# Editing a minibinder against a Rickettsiella histidine kinase

The target is a putative sensory box histidine kinase/response regulator from Rickettsiella.

Target sequence: MRKIARLFCPPFSFKQEKHIQRKEVFPKYSILLAEDNLLVAHAIKNLLEPQGYRVAAVEDGVKALTYLKSYMYDWALLDIVLPEVDGIDLVHNYRDWEKETNKSYLPIFGLTGYPFKSMERICKEAGMDFLFEKPFKIDDLKIIEDFLK

Starting binder sequence: MEAILTIFENPEDNLETLQIKVEGIEITIEIYQDEDGKGWIYAEIEIKDEDGNTIPYFKTKPVDFKNEDDPKVEELLKKVFEKALKAIKENQ

Folding the sequences together gives this model.
Amino acid sequence: MRKIARLFCPPFSFKQEKHIQRKEVFPKYSILLAEDNLLVAHAIKNLLEPQGYRVAAVEDGVKALTYLKSYMYDWALLDIVLPEVDGIDLVHNYRDWEKETNKSYLPIFGLTGYPFKSMERICKEAGMDFLFEKPFKIDDLKIIEDFLK
Amino acid sequence: MEAILTIFENPEDNLETLQIKVEGIEITIEIYQDEDGKGWIYAEIEIKDEDGNTIPYFKTKPVDFKNEDDPKVEELLKKVFEKALKAIKENQ
């Protein structure tokens, strides 16, 4: 307690200090969602956030790639079809960068509204770990969680 | 600069979480410490983007310590502070 308060001294002063009894503590997972349809993105956030996930939603492949390279996500869910850079090219670029920089492997899952089987092999070869069909459902999250075990 | 500190206490699990809000960023420090003084410490820094997303700017893995004076605790907190100052500068 007192040790930590000295970390920000002298440049920090605490304007306010609150003490709260906390019922439980659980880990927070940070997820990048790349989806250009705002209604779909909102639905997915509403499904994930109550389950303890922190979701950053981005609307295009360039922003998605920038965020994945810049910040520390636990996994990502990427629409195959995105403006600027599509999901397949995004993952291919990220996997090359991951190797070149010796970064830890990031689990990446795809999301598609197109015929599933025609896309599955292409997405896996690009570096996606699994491909889901839209709409994204709670059962799909359970598959992700089992996959990451 | 001025910060808001919130301390979340869970004495049943020997857990304490410090949440520090300063200059548009949020620092979370979680500490587990048993009766012998052993424990682990974890920290993260979150920022907000222009769309209101919470962004994981920096995270540590939990670091085990023997007591409050273990150099690993000070080393982790010093690194977190340095990263927090960097995040504040970038947010300006």
């Amino acid at each position: 307690m007192r040790k930590i308060a000295r970390l920000f001294c002298p440049p920090f002063s605490f304007k306010q200090e609150k003490h709260i009894q906390r019922k439980e503590v659980f880990p927070k997972y940070s997820i990048l969602l790349a989806e250009d349809n705002l209604l779909v993105a909102h639905a997915i956030k509403n499904l994930l956030e109550p389950q303890g996930y922190r979701v950053a939603a981005v609307e295009d492949g360039v922003k998605a790639l920038t965020y994945l390279k810049s910040y520390m996500y636990d996994w990502a869910l990427l629409d195959i079809v995105l403006p600027e850079v599509d999901g397949i090219d995004l993952v291919h670029n990220y996997r090359d960068w991951e190797k070149e920089t010796n970064k830890s492997y990031l689990p990446i899952f795809g999301l598609t509204g197109y015929p599933f089987k025609s896309m599955e092999r292409i997405c896996k070869e690009a570096g996606m770990d699994f491909l889901f069909e839209k709409p994204f459902k709670i059962d799909d999250l359970k598959i992700i969680e089992d996959f990451l075990k | 600069m001025e910060a808001i500190l919130t301390i979340f206490e869970n004495p049943e699990d020997n857990l304490e979480t410090l949440q520090i809000k300063v200059e548009g960023i949020e620092i979370t420090i979680e500490i587990y410490q048993d009766e012998d003084g052993k424990g682990w410490i974890y920290a993260e820094i979150e920022i907000k983007d222009e769309d209101g997303n919470t962004i994981p700017y920096f995270k540590t893995k939990p670091v085990d310590f023997k007591n409050e004076d273990d150099p690993k605790v000070e080393e982790l907190l010093k690194k977190v502070f340095e990263k927090a100052l960097k995040a504040i500068k970038e947010n300006q």

Every structure here is predicted, and every effect on binding is a model's judgment of the interface rather than a measurement.

1. The edit is P56L, and per the model, binding moves sharply downward relative to the starting design. In the binder's fifth strand, P56 nestles against target S30, Y71, M72 and Y73, and its backbone hydrogen-bonds to that of M72. The leucine variant cannot be placed on the target with confidence, so its contacts are unknown. Proline's compact ring probably both fits this patch and holds the backbone in a suitable shape. The starting design remains the parent, the best design so far and the one that receives the next edit.

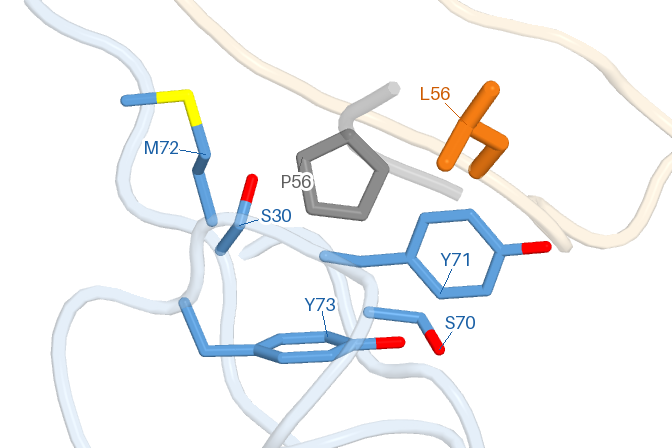
P56L laid onto the parent's pose near target S30, Y71, M72 and Y73, with the old side chain gray, the new one orange and target residues blue. Each close-up shows one of several predicted models, with close polar atoms joined by dashes; a bond that most other predictions lack is treated as absent in the text.

2. For binding to the target, F8Y+E44D is predicted to be of little consequence. In the binder's first strand, Y8 keeps the phenylalanine's contacts with target I20 and R22 and also reaches F26. In the fourth strand, the shorter D44 only grazes target R54, where E44 forms a salt bridge. Either the changes matter little or they offset each other, and neither edit is kept.

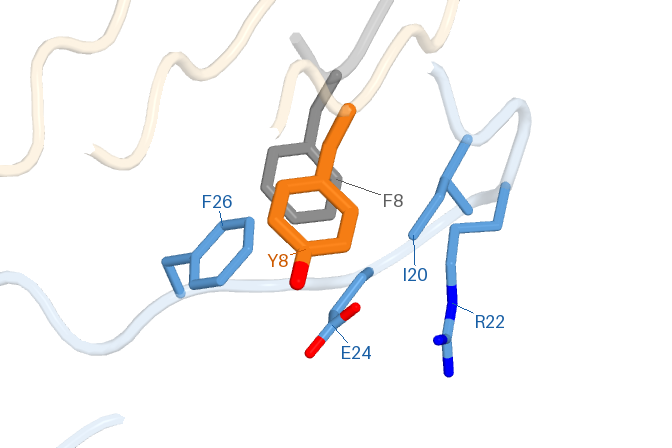
F8Y beside target I20, R22, E24 and F26.

3. With E44L, the modelled interaction with the target benefits. Leucine gives up the salt bridge to target R54 and finds no stable partner in this structure, while binder E46 stops packing against the same arginine. These contacts do not explain the gain, although together with the previous round they suggest that the salt bridge from position 44 is dispensable. E44L is carried forward.

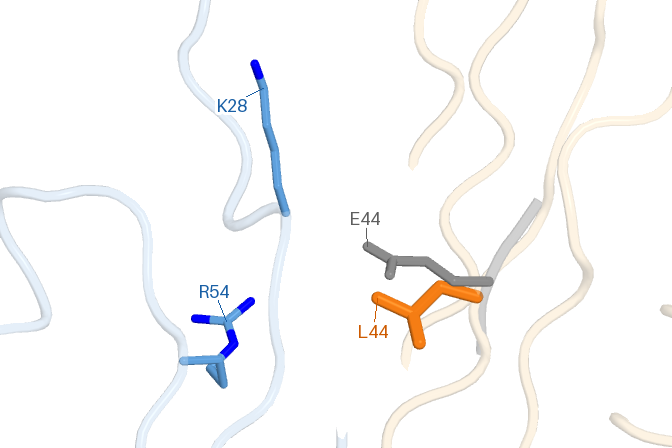
E44L with target K28 and R54.

4. Scoring I47L suggests essentially unchanged binding to the target. The parent's I47, in the fourth strand, rests against target Y71, whereas the differently branched leucine makes no lasting contact. That contact appears to contribute little, and the parent stays as it is.

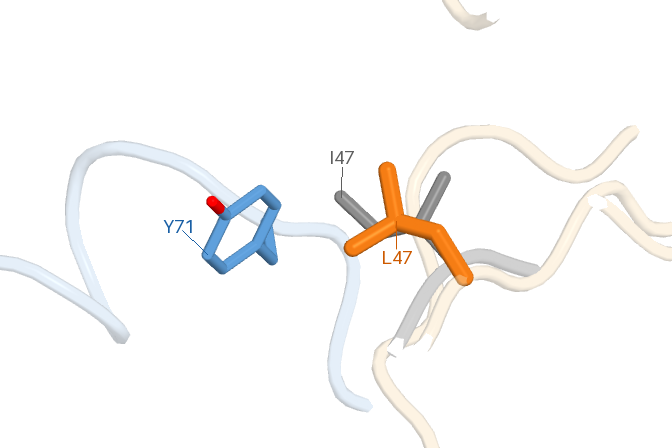
I47L near target Y71.

5. After T54P, computed binding moves downward from the parent's level. In the fifth strand, T54 lies against target R54; proline lies against V55 instead, and binder E46 resumes packing on R54. Proline lacks an amide hydrogen and restricts the backbone, so it may distort this stretch even though it suits nearby position 56. The edit is dropped.

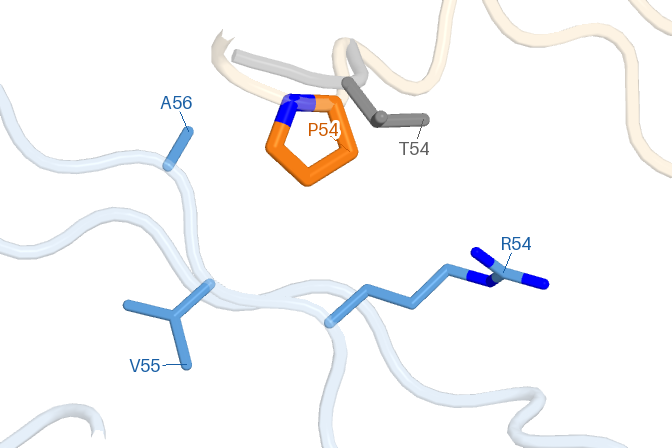
T54P alongside target R54, V55 and A56.

6. T28L is predicted to be beneficial for binding. The threonine, in the third strand, has no consistent target contact, but leucine reaches target V25 and F26. The binder's neighboring contacts rearrange: E30 and Y42 now meet F26, T17 leaves it, and binder F8 shifts from F26 to V25. The likely reason for the gain is that a larger, nonpolar side chain helps cover this hydrophobic part of a target loop. T28L joins the parent.

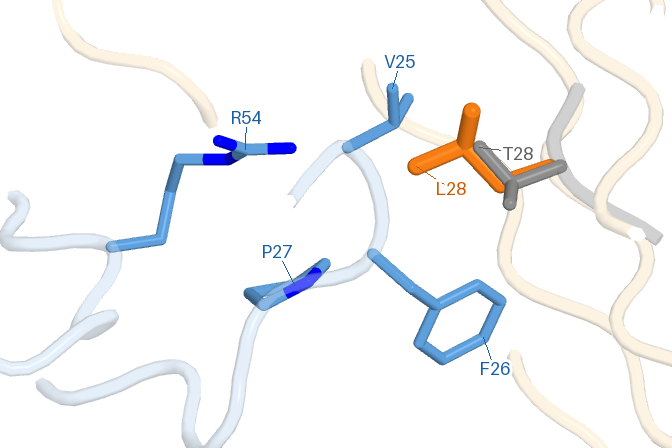
T28L with target V25, F26, P27 and R54.

7. In the Y42K+I55L variant, the predicted interaction with the target benefits. K42, in the fourth strand, lies against target F26 as the tyrosine does, and L55, in the fifth, keeps the isoleucine's contacts with target Y67 and Y71. Elsewhere, binder T17 and P56 gain packing on target F26 and Y71, respectively, and binder D51 no longer sits close to the like-charged target E59. Closer fit and less repulsion may account for the result, but neither edit can be credited alone. Both are carried forward.

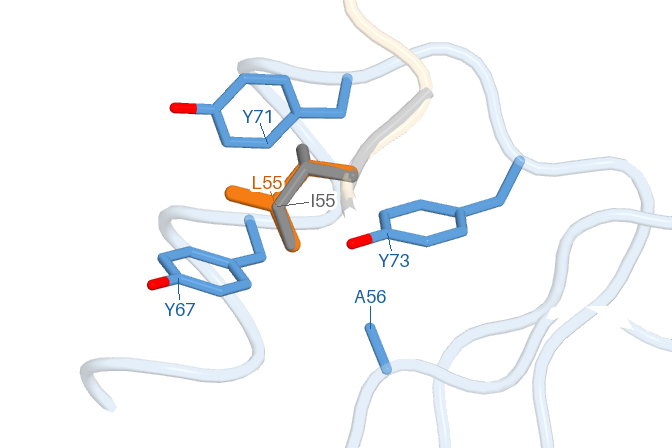
I55L among target A56, Y67, Y71 and Y73.

8. The prediction for L77P suggests about the same binding as the parent's. Position 77 lies in the binder's helix and touches target F8 as either leucine or proline. Binder N14 and E16 gain hydrogen bonds to target R2, while binder T17 loses target F26. Proline usually strains a helix, but no net cost is evident here. The edit is not kept.

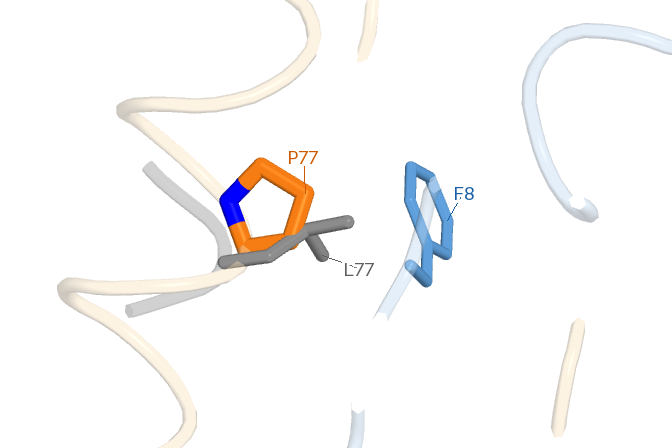
L77P next to target F8.

9. After T6E+L55W, modelled binding moves steeply downward. In the first strand, T6 rests on target K18 and I20; E6 keeps I20 but brings its negative charge close to target E17. The bulky W55 retains target Y67 and Y71 and adds A56 and V58, yet binder I47 loses Y71, and binder D49 loses its hydrogen bond and packing with Y67. Charge repulsion and crowding around the tyrosines are both plausible causes, and this round cannot separate them. The parent stands.

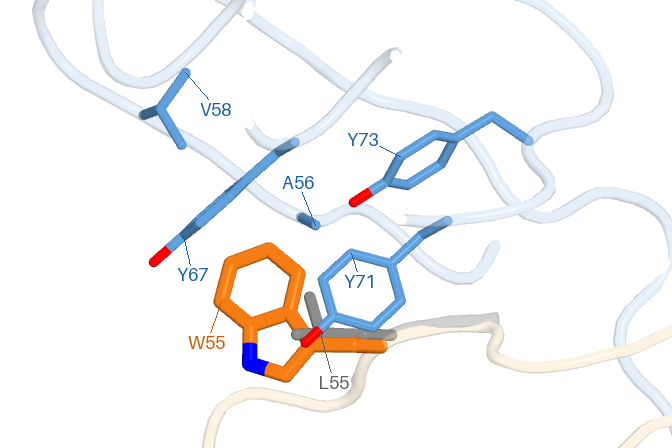
L55W among target A56, V58, Y67, Y71 and Y73.

10. E46K is predicted to be very harmful to binding. E46, in the fourth strand, packs against target R54 and forms a salt bridge with it. Lysine holds no steady contact, and the binder shifts on the target, with its F8 and T17 losing contacts at target V25 and F26. Replacing the arginine's acidic partner with another positive charge probably removes an anchor for the pose. The parent keeps E46.

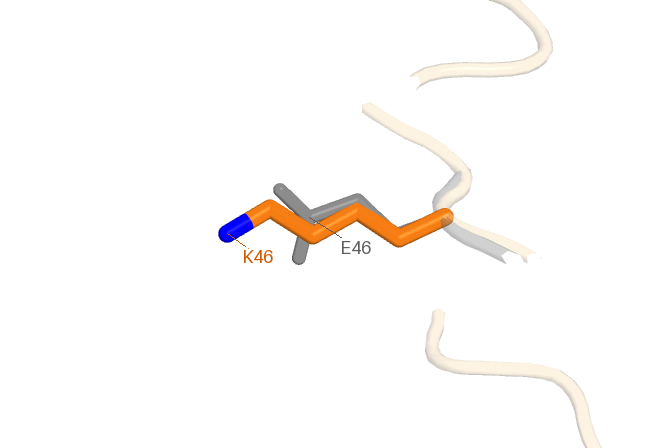
E46K with the old binder laid onto the new pose, where no target residue is close enough to be drawn.

11. With I27V+E68W, the computed interaction is largely unaffected. Shortening I27 in the third strand removes its contact with target F12, and W68, in a loop, does not keep the glutamate's contact with target K3. Some nearby packing also disappears, while binder M1 gains a backbone hydrogen bond to target P11. The lost contacts seem either minor or compensated, and neither edit is retained.

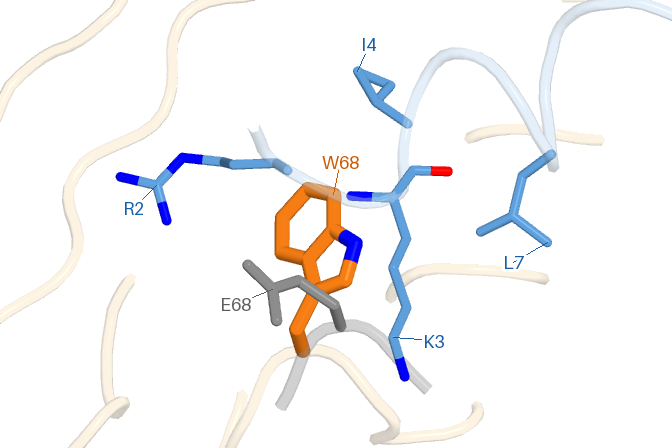
E68W with target R2, K3, I4 and L7.

12. Scoring K59F suggests much poorer binding to the target. In the fifth strand, K59 both lies against target M72 and forms a salt bridge with D74. Phenylalanine preserves the methionine contact, and binder F58 joins it, but an uncharged ring cannot replace the salt bridge. The charge pair therefore appears to matter more than added nonpolar contact, and the edit is discarded.

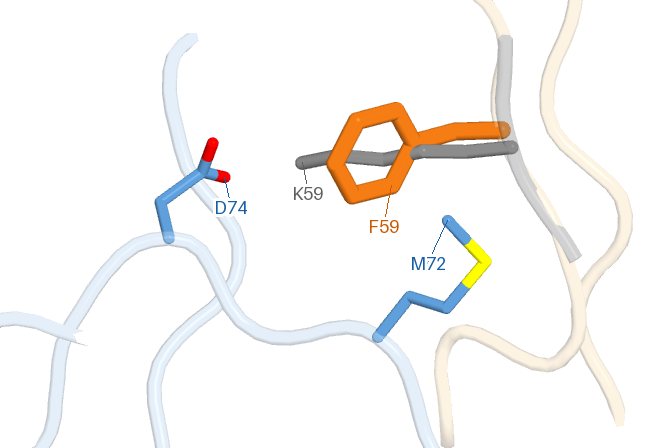
K59F beside target M72 and D74.

13. Per the model, binding after D69T+A84P moves downward. D69, in a binder loop, only brushes target L7, and threonine has no regular contact. In the helix, P84 presses on target F12, which alanine scarcely reaches. Meanwhile binder D51 again approaches the like-charged target E59, and binder T17 loses target F26. Helix strain or the renewed repulsion could be responsible, but the effects of the two edits are not separated. Neither is carried forward.

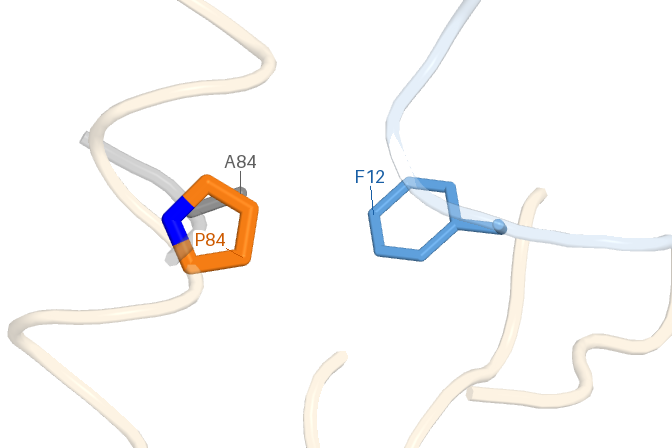
A84P next to target F12.

14. For predicted binding, F81K makes little difference. From the helix, F81 packs among target F8, P10, P11 and F12. Lysine keeps the F8 contact and hydrogen-bonds to the backbone of target L7 and P10, while binder D69 gains a salt bridge with target K3. The polar contacts may make up for the lost aromatic packing. The parent is unchanged.

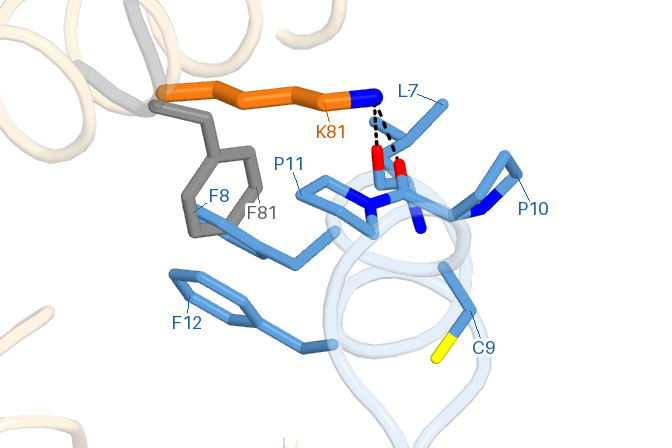
F81K among target L7, F8, P10, P11 and F12.

15. The interaction between the target and the I4N variant is expected to be essentially unaffected. Binder I4, in the first strand, rests on target Q16, whereas asparagine only skims F14, K15 and Q16. This strand pairs with the target through its backbone, which may be why the side chain at position 4 matters little. The edit is not adopted.

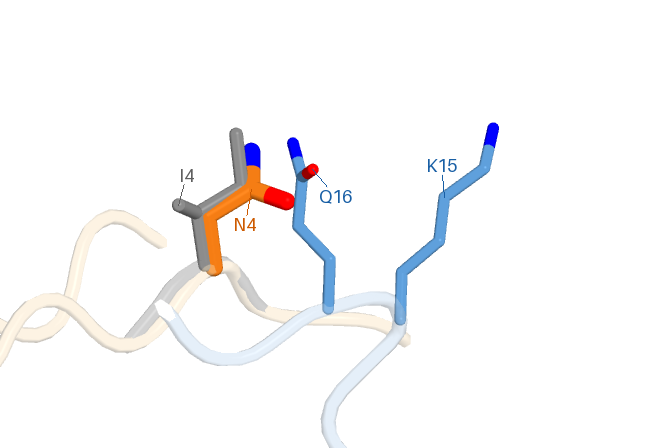
I4N beside target K15 and Q16.

The best design overall is the parent established in round 7. It carries T28L+Y42K+E44L+I55L and is predicted to bind far better than the starting design, with a confidently modelled interface.

Final binder sequence: MEAILTIFENPEDNLETLQIKVEGIEILIEIYQDEDGKGWIKALIEIKDEDGNTLPYFKTKPVDFKNEDDPKVEELLKKVFEKALKAIKENQ

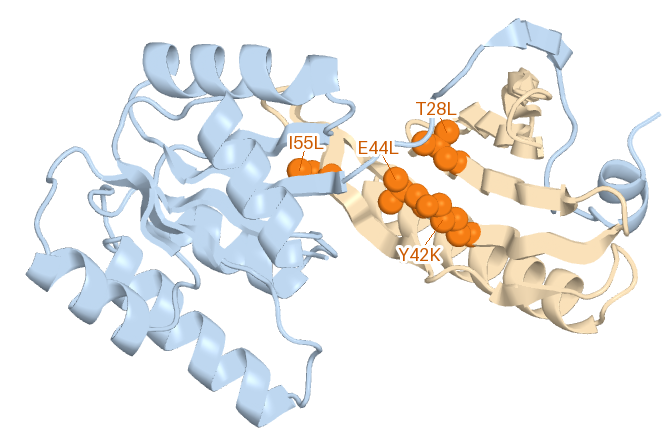
The final complex, with the target pale blue, the binder pale orange and the side chains of T28L+Y42K+E44L+I55L as orange spheres.

The predictions favor a binder whose opening residues pair backbone to backbone with the target, using positions 1, 3, 5, 7 and 9 along target S13 to R22. Beside this strand, nonpolar binder residues including I20, V22 and F81 cover the target's F8, F12 and F14. This region tolerates some change, since the edits tried at binder positions 4, 27, 77 and 81 leave predicted binding about level.

At the target's V25 to P27 loop, the predictions favor aliphatic side chains. Leucine helps as a single edit at binder positions 28 and 44, and in the final complex both lie against target F26, with L44 also reaching P27. Binder K42, also on F26, and L55, against target Y67 and Y71, are favored as a pair.

The most sensitive single positions call for an acid at binder 46 facing target R54, proline at 56 against target Y71 to Y73, and a positive side chain at 59 facing target D74. The predictions disfavor breaking either salt bridge, replacing P56 with leucine, or putting proline at binder 54. With less certainty about which edit is to blame, they also disfavor an acid at binder 6 combined with tryptophan at 55, and threonine at 69 combined with proline at 84.